Engineer: The target is a DUF4258 domain-containing protein from Nocardia. Its site combines one face of a helix with neighbouring loops and strands, and the binder is a nanobody.

The target sequence is MGRGGDGPPGTKVGPAATDADREALIHELQQAGVKFDPDKLVRIGRNADGKIIFLEQGNPRAGLQHVLSHANDFANKGIPENEIADVVMKAVTQGERVGVSGRDRPIYQIMHNGTLIRVAVTVGSNGFIVGANPVS

The starting binder is QVKLQQSGGGLVQPGGSLRLSCAASESIFSIAVLGWYRQAPGNQRELVATIGTRGRAYYADSVKGRFTISRDNAKNTVYLQMNNLEPGDTAVYYCNLAPRGDDYGTIEYWGQGTQVTVSS

Computed backbone of the complex, before any changes:
Amino acid sequence: MGRGGDGPPGTKVGPAATDADREALIHELQQAGVKFDPDKLVRIGRNADGKIIFLEQGNPRAGLQHVLSHANDFANKGIPENEIADVVMKAVTQGERVGVSGRDRPIYQIMHNGTLIRVAVTVGSNGFIVGANPVS
Amino acid sequence: QVKLQQSGGGLVQPGGSLRLSCAASESIFSIAVLGWYRQAPGNQRELVATIGTRGRAYYADSVKGRFTISRDNAKNTVYLQMNNLEPGDTAVYYCNLAPRGDDYGTIEYWGQGTQVTVSS
């Protein structure tokens, strides 16, 4: 039996696993005064430092829409479009930091479907996922 | 540049009601998250309510069940209906407009504030 999320709702490291976890993280983000659109929220989670990280549907320059501009790159790594949001959230919340892409985009390593995958992810100071791309 | 015009505050007795309004001068209202905040003397500004672009609302625990946030995109106006007011609701109320454009969610606009006073 899996015991991920043994702590109170909203304290678990990783992507929110239940509706209760998701709502607790949303409540915490609202109480902190972070501006986000709950109607456009795609994913939310907590990283190892305890910071809430979230992905909005976004626009061409930031968020999921921007991440999907790299959909072919993700597909070449065996990640279909409908899994990209989950892969990015797992990387930034549970991945091992293994480097930096370009000047300042952290690279995270995760196991996805039995394969090690590296994803570079930019997160804004407010927890907003700006962009992500797979790397070698 | 977005300008926010607030109205609707005032003095009210406990148990009374007020409706705050905040009208935006620009059409970017429809892509914005709206909110109401308040600040009592000696306190930090605190969140009262927010409403997403499609109407999903959030309320601080202290006002839940008594206050209702709503938006009218045709009038570029956000409202706060405040019912069953208590002396602890006395504060300056500020509306906030945070457009979800290309700014990564960091740009926001504030109204000038409206005093709400609930007499004891």

Analyst: Every structure and outcome here reflects a computed picture of the interface rather than a measurement. Numbering runs sequentially along each chain, not by an antibody scheme. Each mutant is compared with the baseline, the best design so far.

Engineer: What does V33I do in CDR1?

Analyst: It underperforms in silico. Val33 rests against target Asp37, and the longer isoleucine also reaches Lys35 and Phe36. Those added contacts don't explain the loss.

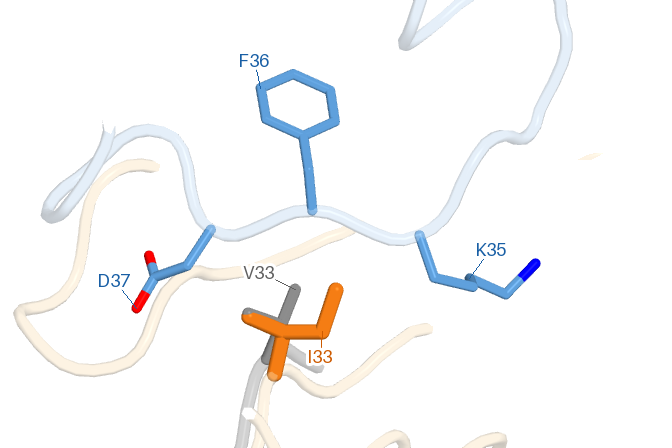
V33I beside target Lys35, Phe36 and Asp37, with the old side chain gray, the new one orange and target residues blue. The close-ups each come from a single predicted structure, whose polar contacts are dashed; only those that persist from model to model count as bonds in the text.

Engineer: And T53I, in CDR2?

Analyst: Predicted affinity is far lower. Thr53 hydrogen-bonds to target Asp37 through its side chain, and to Asp37 and Asp39 through its backbone. The mutant has no reliable placement, plausibly because isoleucine offers the carboxylate no hydroxyl.

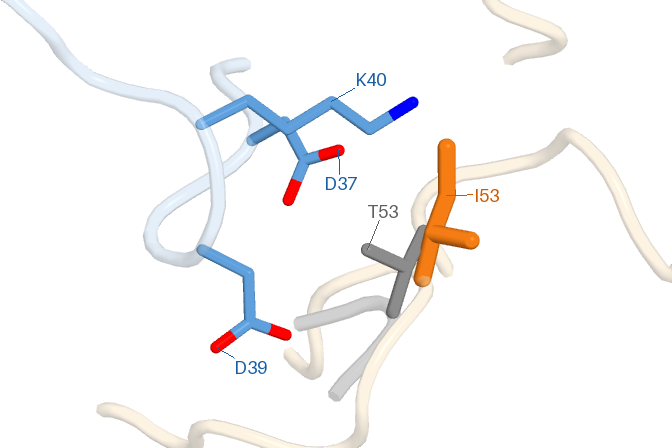
T53I with target Asp37, Asp39 and Lys40.

Engineer: How about V33L/T50I, across CDR1 and CDR2?

Analyst: The predicted effect is negative, and the binding mode is uncertain. Leucine adds bulk beside target Asp37, while isoleucine cannot keep Thr50's hydrogen bond to target Gln30. Either swap could be responsible.

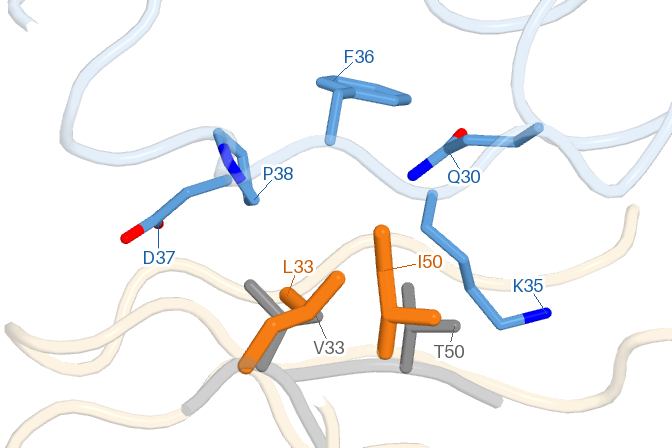
V33L/T50I near target Gln30 and Lys35 through Pro38.

Engineer: What happens with I107P/E108D in CDR3?

Analyst: The pair is predicted to be very damaging, with no dependable pose. Ile107 has no stable target contact, but Glu108 forms a salt bridge with target Lys35. Aspartate may fall short of the lysine, or proline may distort the loop.

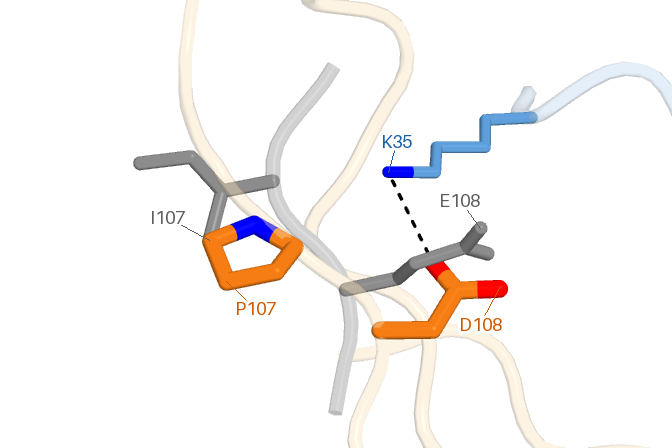
I107P/E108D with target Lys35.

Engineer: And R56Y/G105A, in CDR2 and CDR3?

Analyst: Predicted affinity is about the same, so the baseline stays. Tyrosine replaces Arg56's salt bridge to target Glu23 with a hydrogen bond, keeps the Pro38 and Asp39 contacts, and adds Ile26. Ala105 only grazes target Asn126, while binder Tyr104 loses target Ala62 and Val130. Gains and losses may cancel.

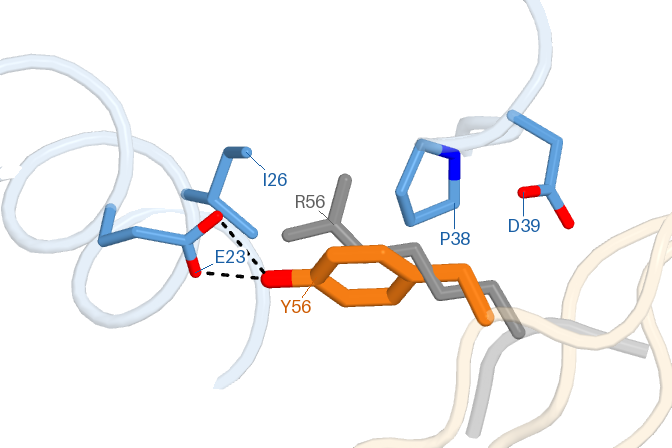
R56Y among target Glu23, Ile26, Pro38 and Asp39.

Engineer: What about G105H alone?

Analyst: It is predicted to be tolerated, with no gain, and isn't kept. Gly105 just brushes target Lys35 and Asn126, and histidine finds no lasting partner, suggesting this position contributes little directly. Binder Arg100 also loses its packing against target Phe36.

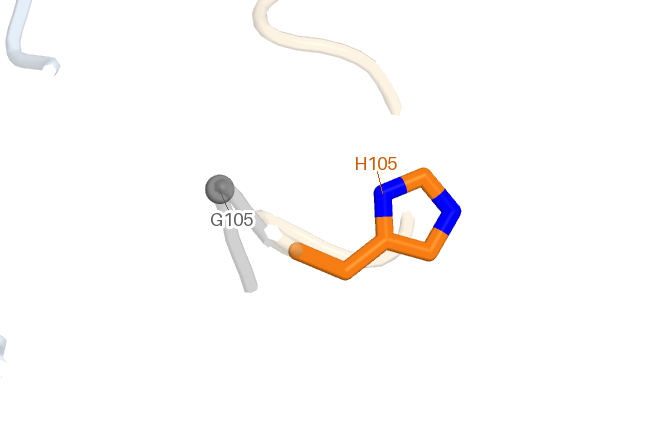
G105H, with no target residue close enough to draw.

Engineer: How does A98P/R100P fare in CDR3?

Analyst: It underperforms badly in silico and cannot be placed confidently. Ala98 lies against target Lys35. Arg100 hydrogen-bonds to that lysine's backbone, touches target Phe36 and pairs with target Glu56. The prolines remove that charge pairing and may also reshape the loop.

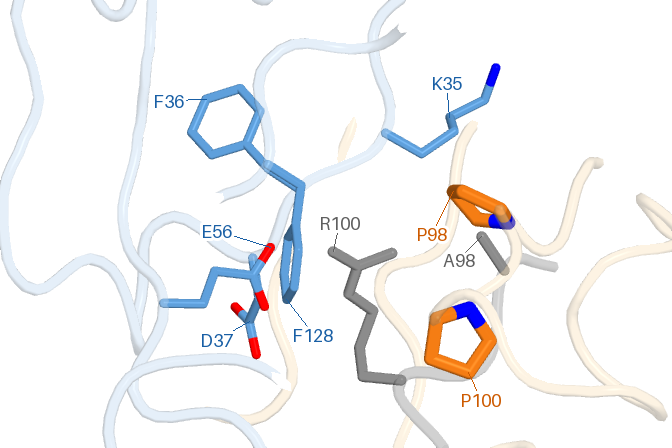
A98P/R100P laid onto the baseline's pose, with target Lys35, Phe36, Asp37, Glu56 and Phe128.

Engineer: What does R56N do in CDR2?

Analyst: Predicted affinity is lower, and the pose is unresolved. Arginine and tyrosine both reach target Glu23 while lying against Pro38. Asparagine is polar too, but probably too short to do both.

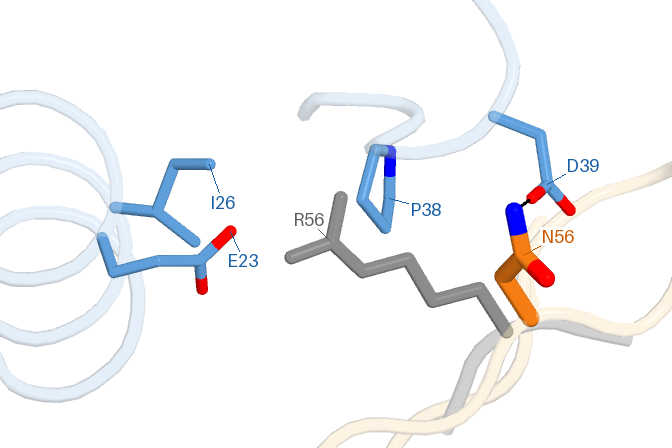
R56N with target Glu23, Ile26, Pro38 and Asp39.

Engineer: And I107Y in CDR3?

Analyst: This swap is predicted to be damaging. Ile107 makes no consistent target contact and the mutant has no trustworthy pose, so contacts offer no explanation.

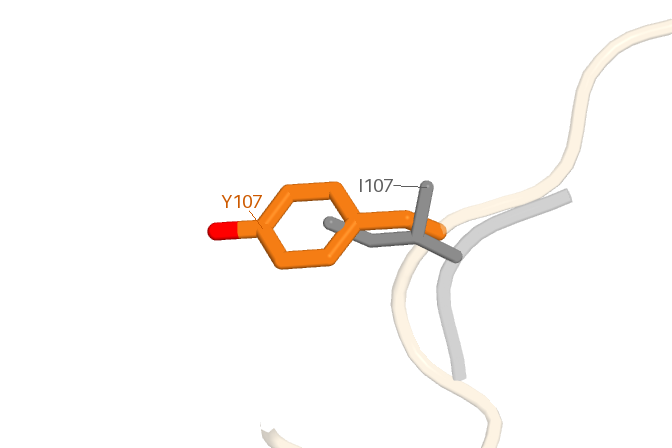
I107Y, with no target residue within drawing range.

Engineer: How about Y58V/N96E, in CDR2 and CDR3?

Analyst: The mutant underperforms in silico. Valine gives up Tyr58's hydrogen bond and packing with target His27, sitting against Ile26, Gln30 and Pro38 with a backbone bond to Gln30. Glu96 forms a salt bridge with target Lys35, which Asn96 hardly reaches, and binder Tyr104 trades target Val130 for Gly58. Losing His27 may outweigh the gains, but the swaps aren't separated.

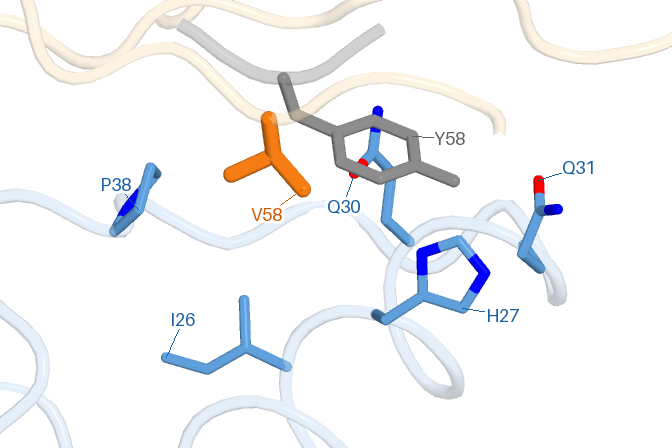
Y58V beside target Ile26, His27, Gln30, Gln31 and Pro38.

Engineer: What happens with Y104G in CDR3?

Analyst: It outperforms the baseline in silico and is carried forward. Tyr104 lies against target Ala62, Phe128 and Val130. Glycine instead makes a backbone hydrogen bond to target Asn126, and binder Arg100 gains contact with target Asp37. Glycine's flexibility may let the loop settle in a way worth more than the ring's packing.

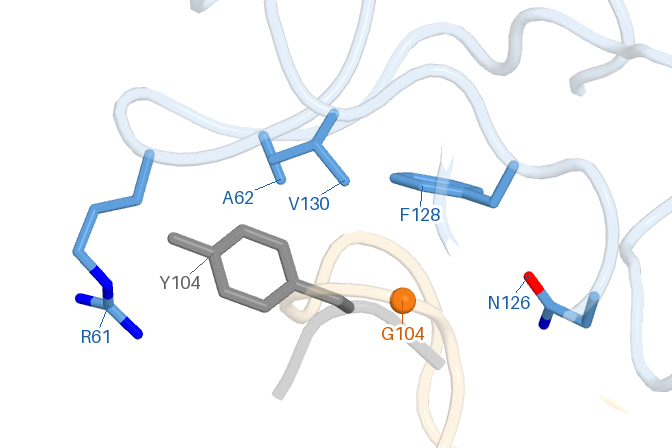
Y104G with target Arg61, Ala62, Asn126, Phe128 and Val130.

Engineer: On that baseline, what about V33R/E108D, in CDR1 and CDR3?

Analyst: The predicted effect is strongly negative, leaving no credible pose. Arginine could complement target Asp37 in charge, yet may not fit where valine sits. Aspartate again shortens the side chain that pairs with target Lys35. Neither swap can be blamed alone.

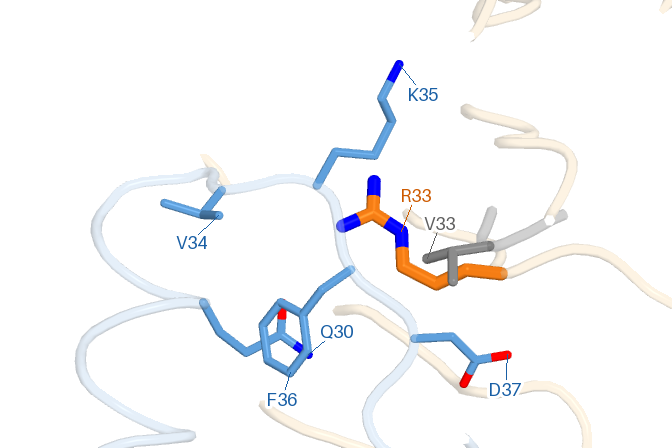
V33R near target Gln30 and Val34 through Asp37.

Engineer: And L34M/D102R, in the same loops?

Analyst: Predicted affinity is much higher, and both swaps join the baseline. Neither residue at binder position 34 steadily contacts the target. Asp102 only skims target Asn59 and Ala62, whereas Arg102 lies against target Arg61 despite their like charges, as arginines can.

Elsewhere, binder Arg56, Arg100 and Thr106 gain packing with target Ile26, Phe128 and Lys35, respectively. Binder Tyr37 and Tyr58 lose packing with target Lys35 and Ile26, and Thr50 loses its bond to target Gln30. The benefit may come from this wider adjustment, and neither swap is isolated.

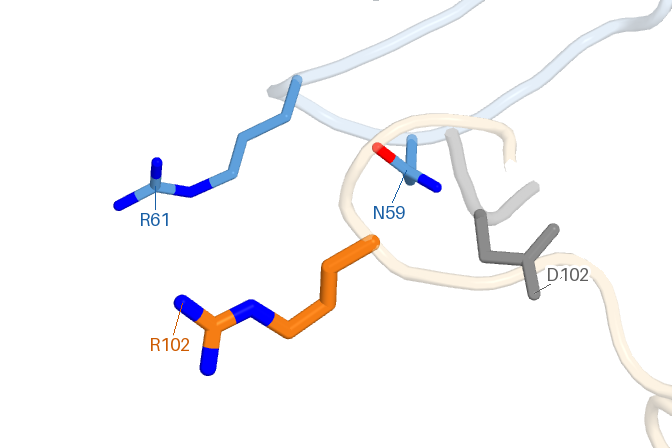
D102R with target Asn59 and Arg61.

Engineer: What does Y58L/R100V do, in CDR2 and CDR3?

Analyst: It underperforms by a wide margin in silico. Leucine leaves target His27 and Gln31 for Ile26, Phe36 and Pro38, staying on Gln30 and adding a backbone bond there. Valine touches target Phe36 and Asp37 but loses arginine's links to Glu56, Lys35 and Phe128. Hydrophobic contact seems a poor substitute for what these longer, polar-tipped side chains provide.

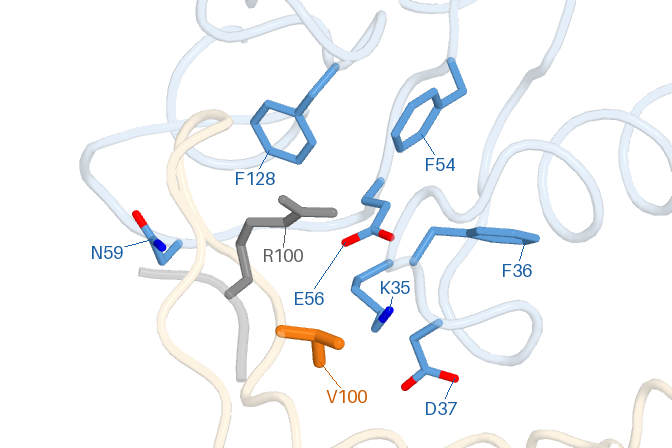
R100V amid target residues including Lys35, Phe36, Asp37, Glu56 and Phe128.

Engineer: How about G52L/N96D, also in CDR2 and CDR3?

Analyst: The combination is predicted to be severely damaging, and its placement is uncertain. Gly52 sits at the edge of contact with target Asp37, Pro38 and Asp39, so leucine may crowd that loop. Asn96 only brushes target Lys35, and aspartate's share of the loss is unknown.

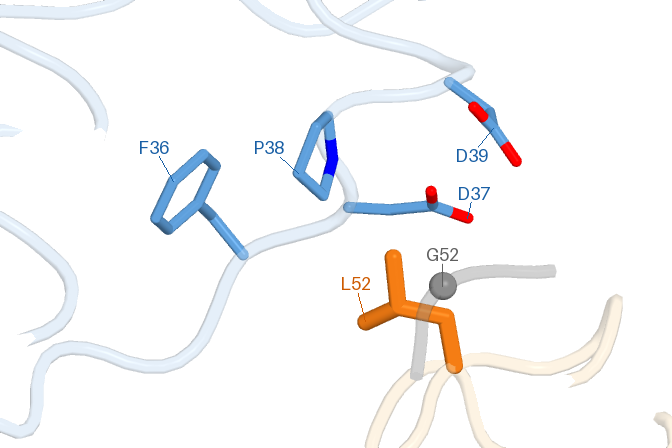
G52L beside target Phe36 through Asp39.

Engineer: Which design comes out best overall?

Analyst: The one carrying L34M/D102R/Y104G. It far outperforms the start in silico, with a confidently predicted interface.

Its sequence is QVKLQQSGGGLVQPGGSLRLSCAASESIFSIAVMGWYRQAPGNQRELVATIGTRGRAYYADSVKGRFTISRDNAKNTVYLQMNNLEPGDTAVYYCNLAPRGRDGGTIEYWGQGTQVTVSS

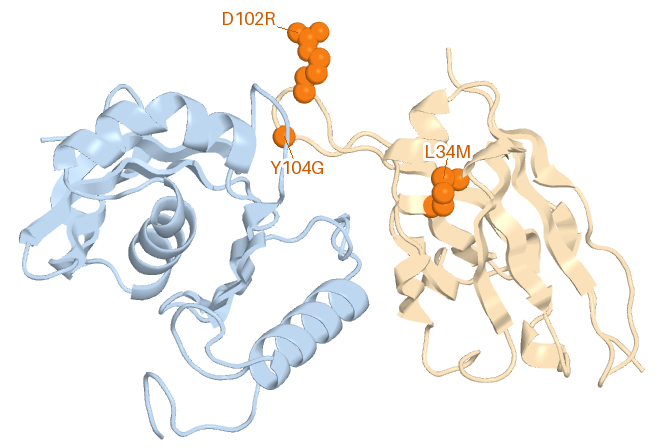
The final complex, with the target pale blue, the binder pale orange and the side chains changed by L34M/D102R/Y104G as orange spheres.

Engineer: So what does this target want from a binder?

Analyst: The predictions favor a polar grip on the target loop from Lys35 to Asp39. Binder Glu108 and framework Tyr37 bond to Lys35 while Ala98 and Thr106 pack against it. Thr53 offers target Asp37 a hydroxyl, and the backbone of binder residues 53 to 56 holds Asp39.

Around that loop, they favor reach: Arg100 for target Glu56, arginine or possibly tyrosine at binder position 56 for target Glu23, and Tyr58's ring against the helix. Binder position 104 does better as glycine than tyrosine, and Met34 with Arg102 is favored as a pair.

They disfavor enlarging binder Val33, making Thr53 hydrophobic, shortening Arg56 or replacing Ile107. From paired swaps only, they also caution against CDR3 prolines, bulk at Gly52, a shorter acid at 108, an acid at 96, and aliphatic residues at 58 and 100.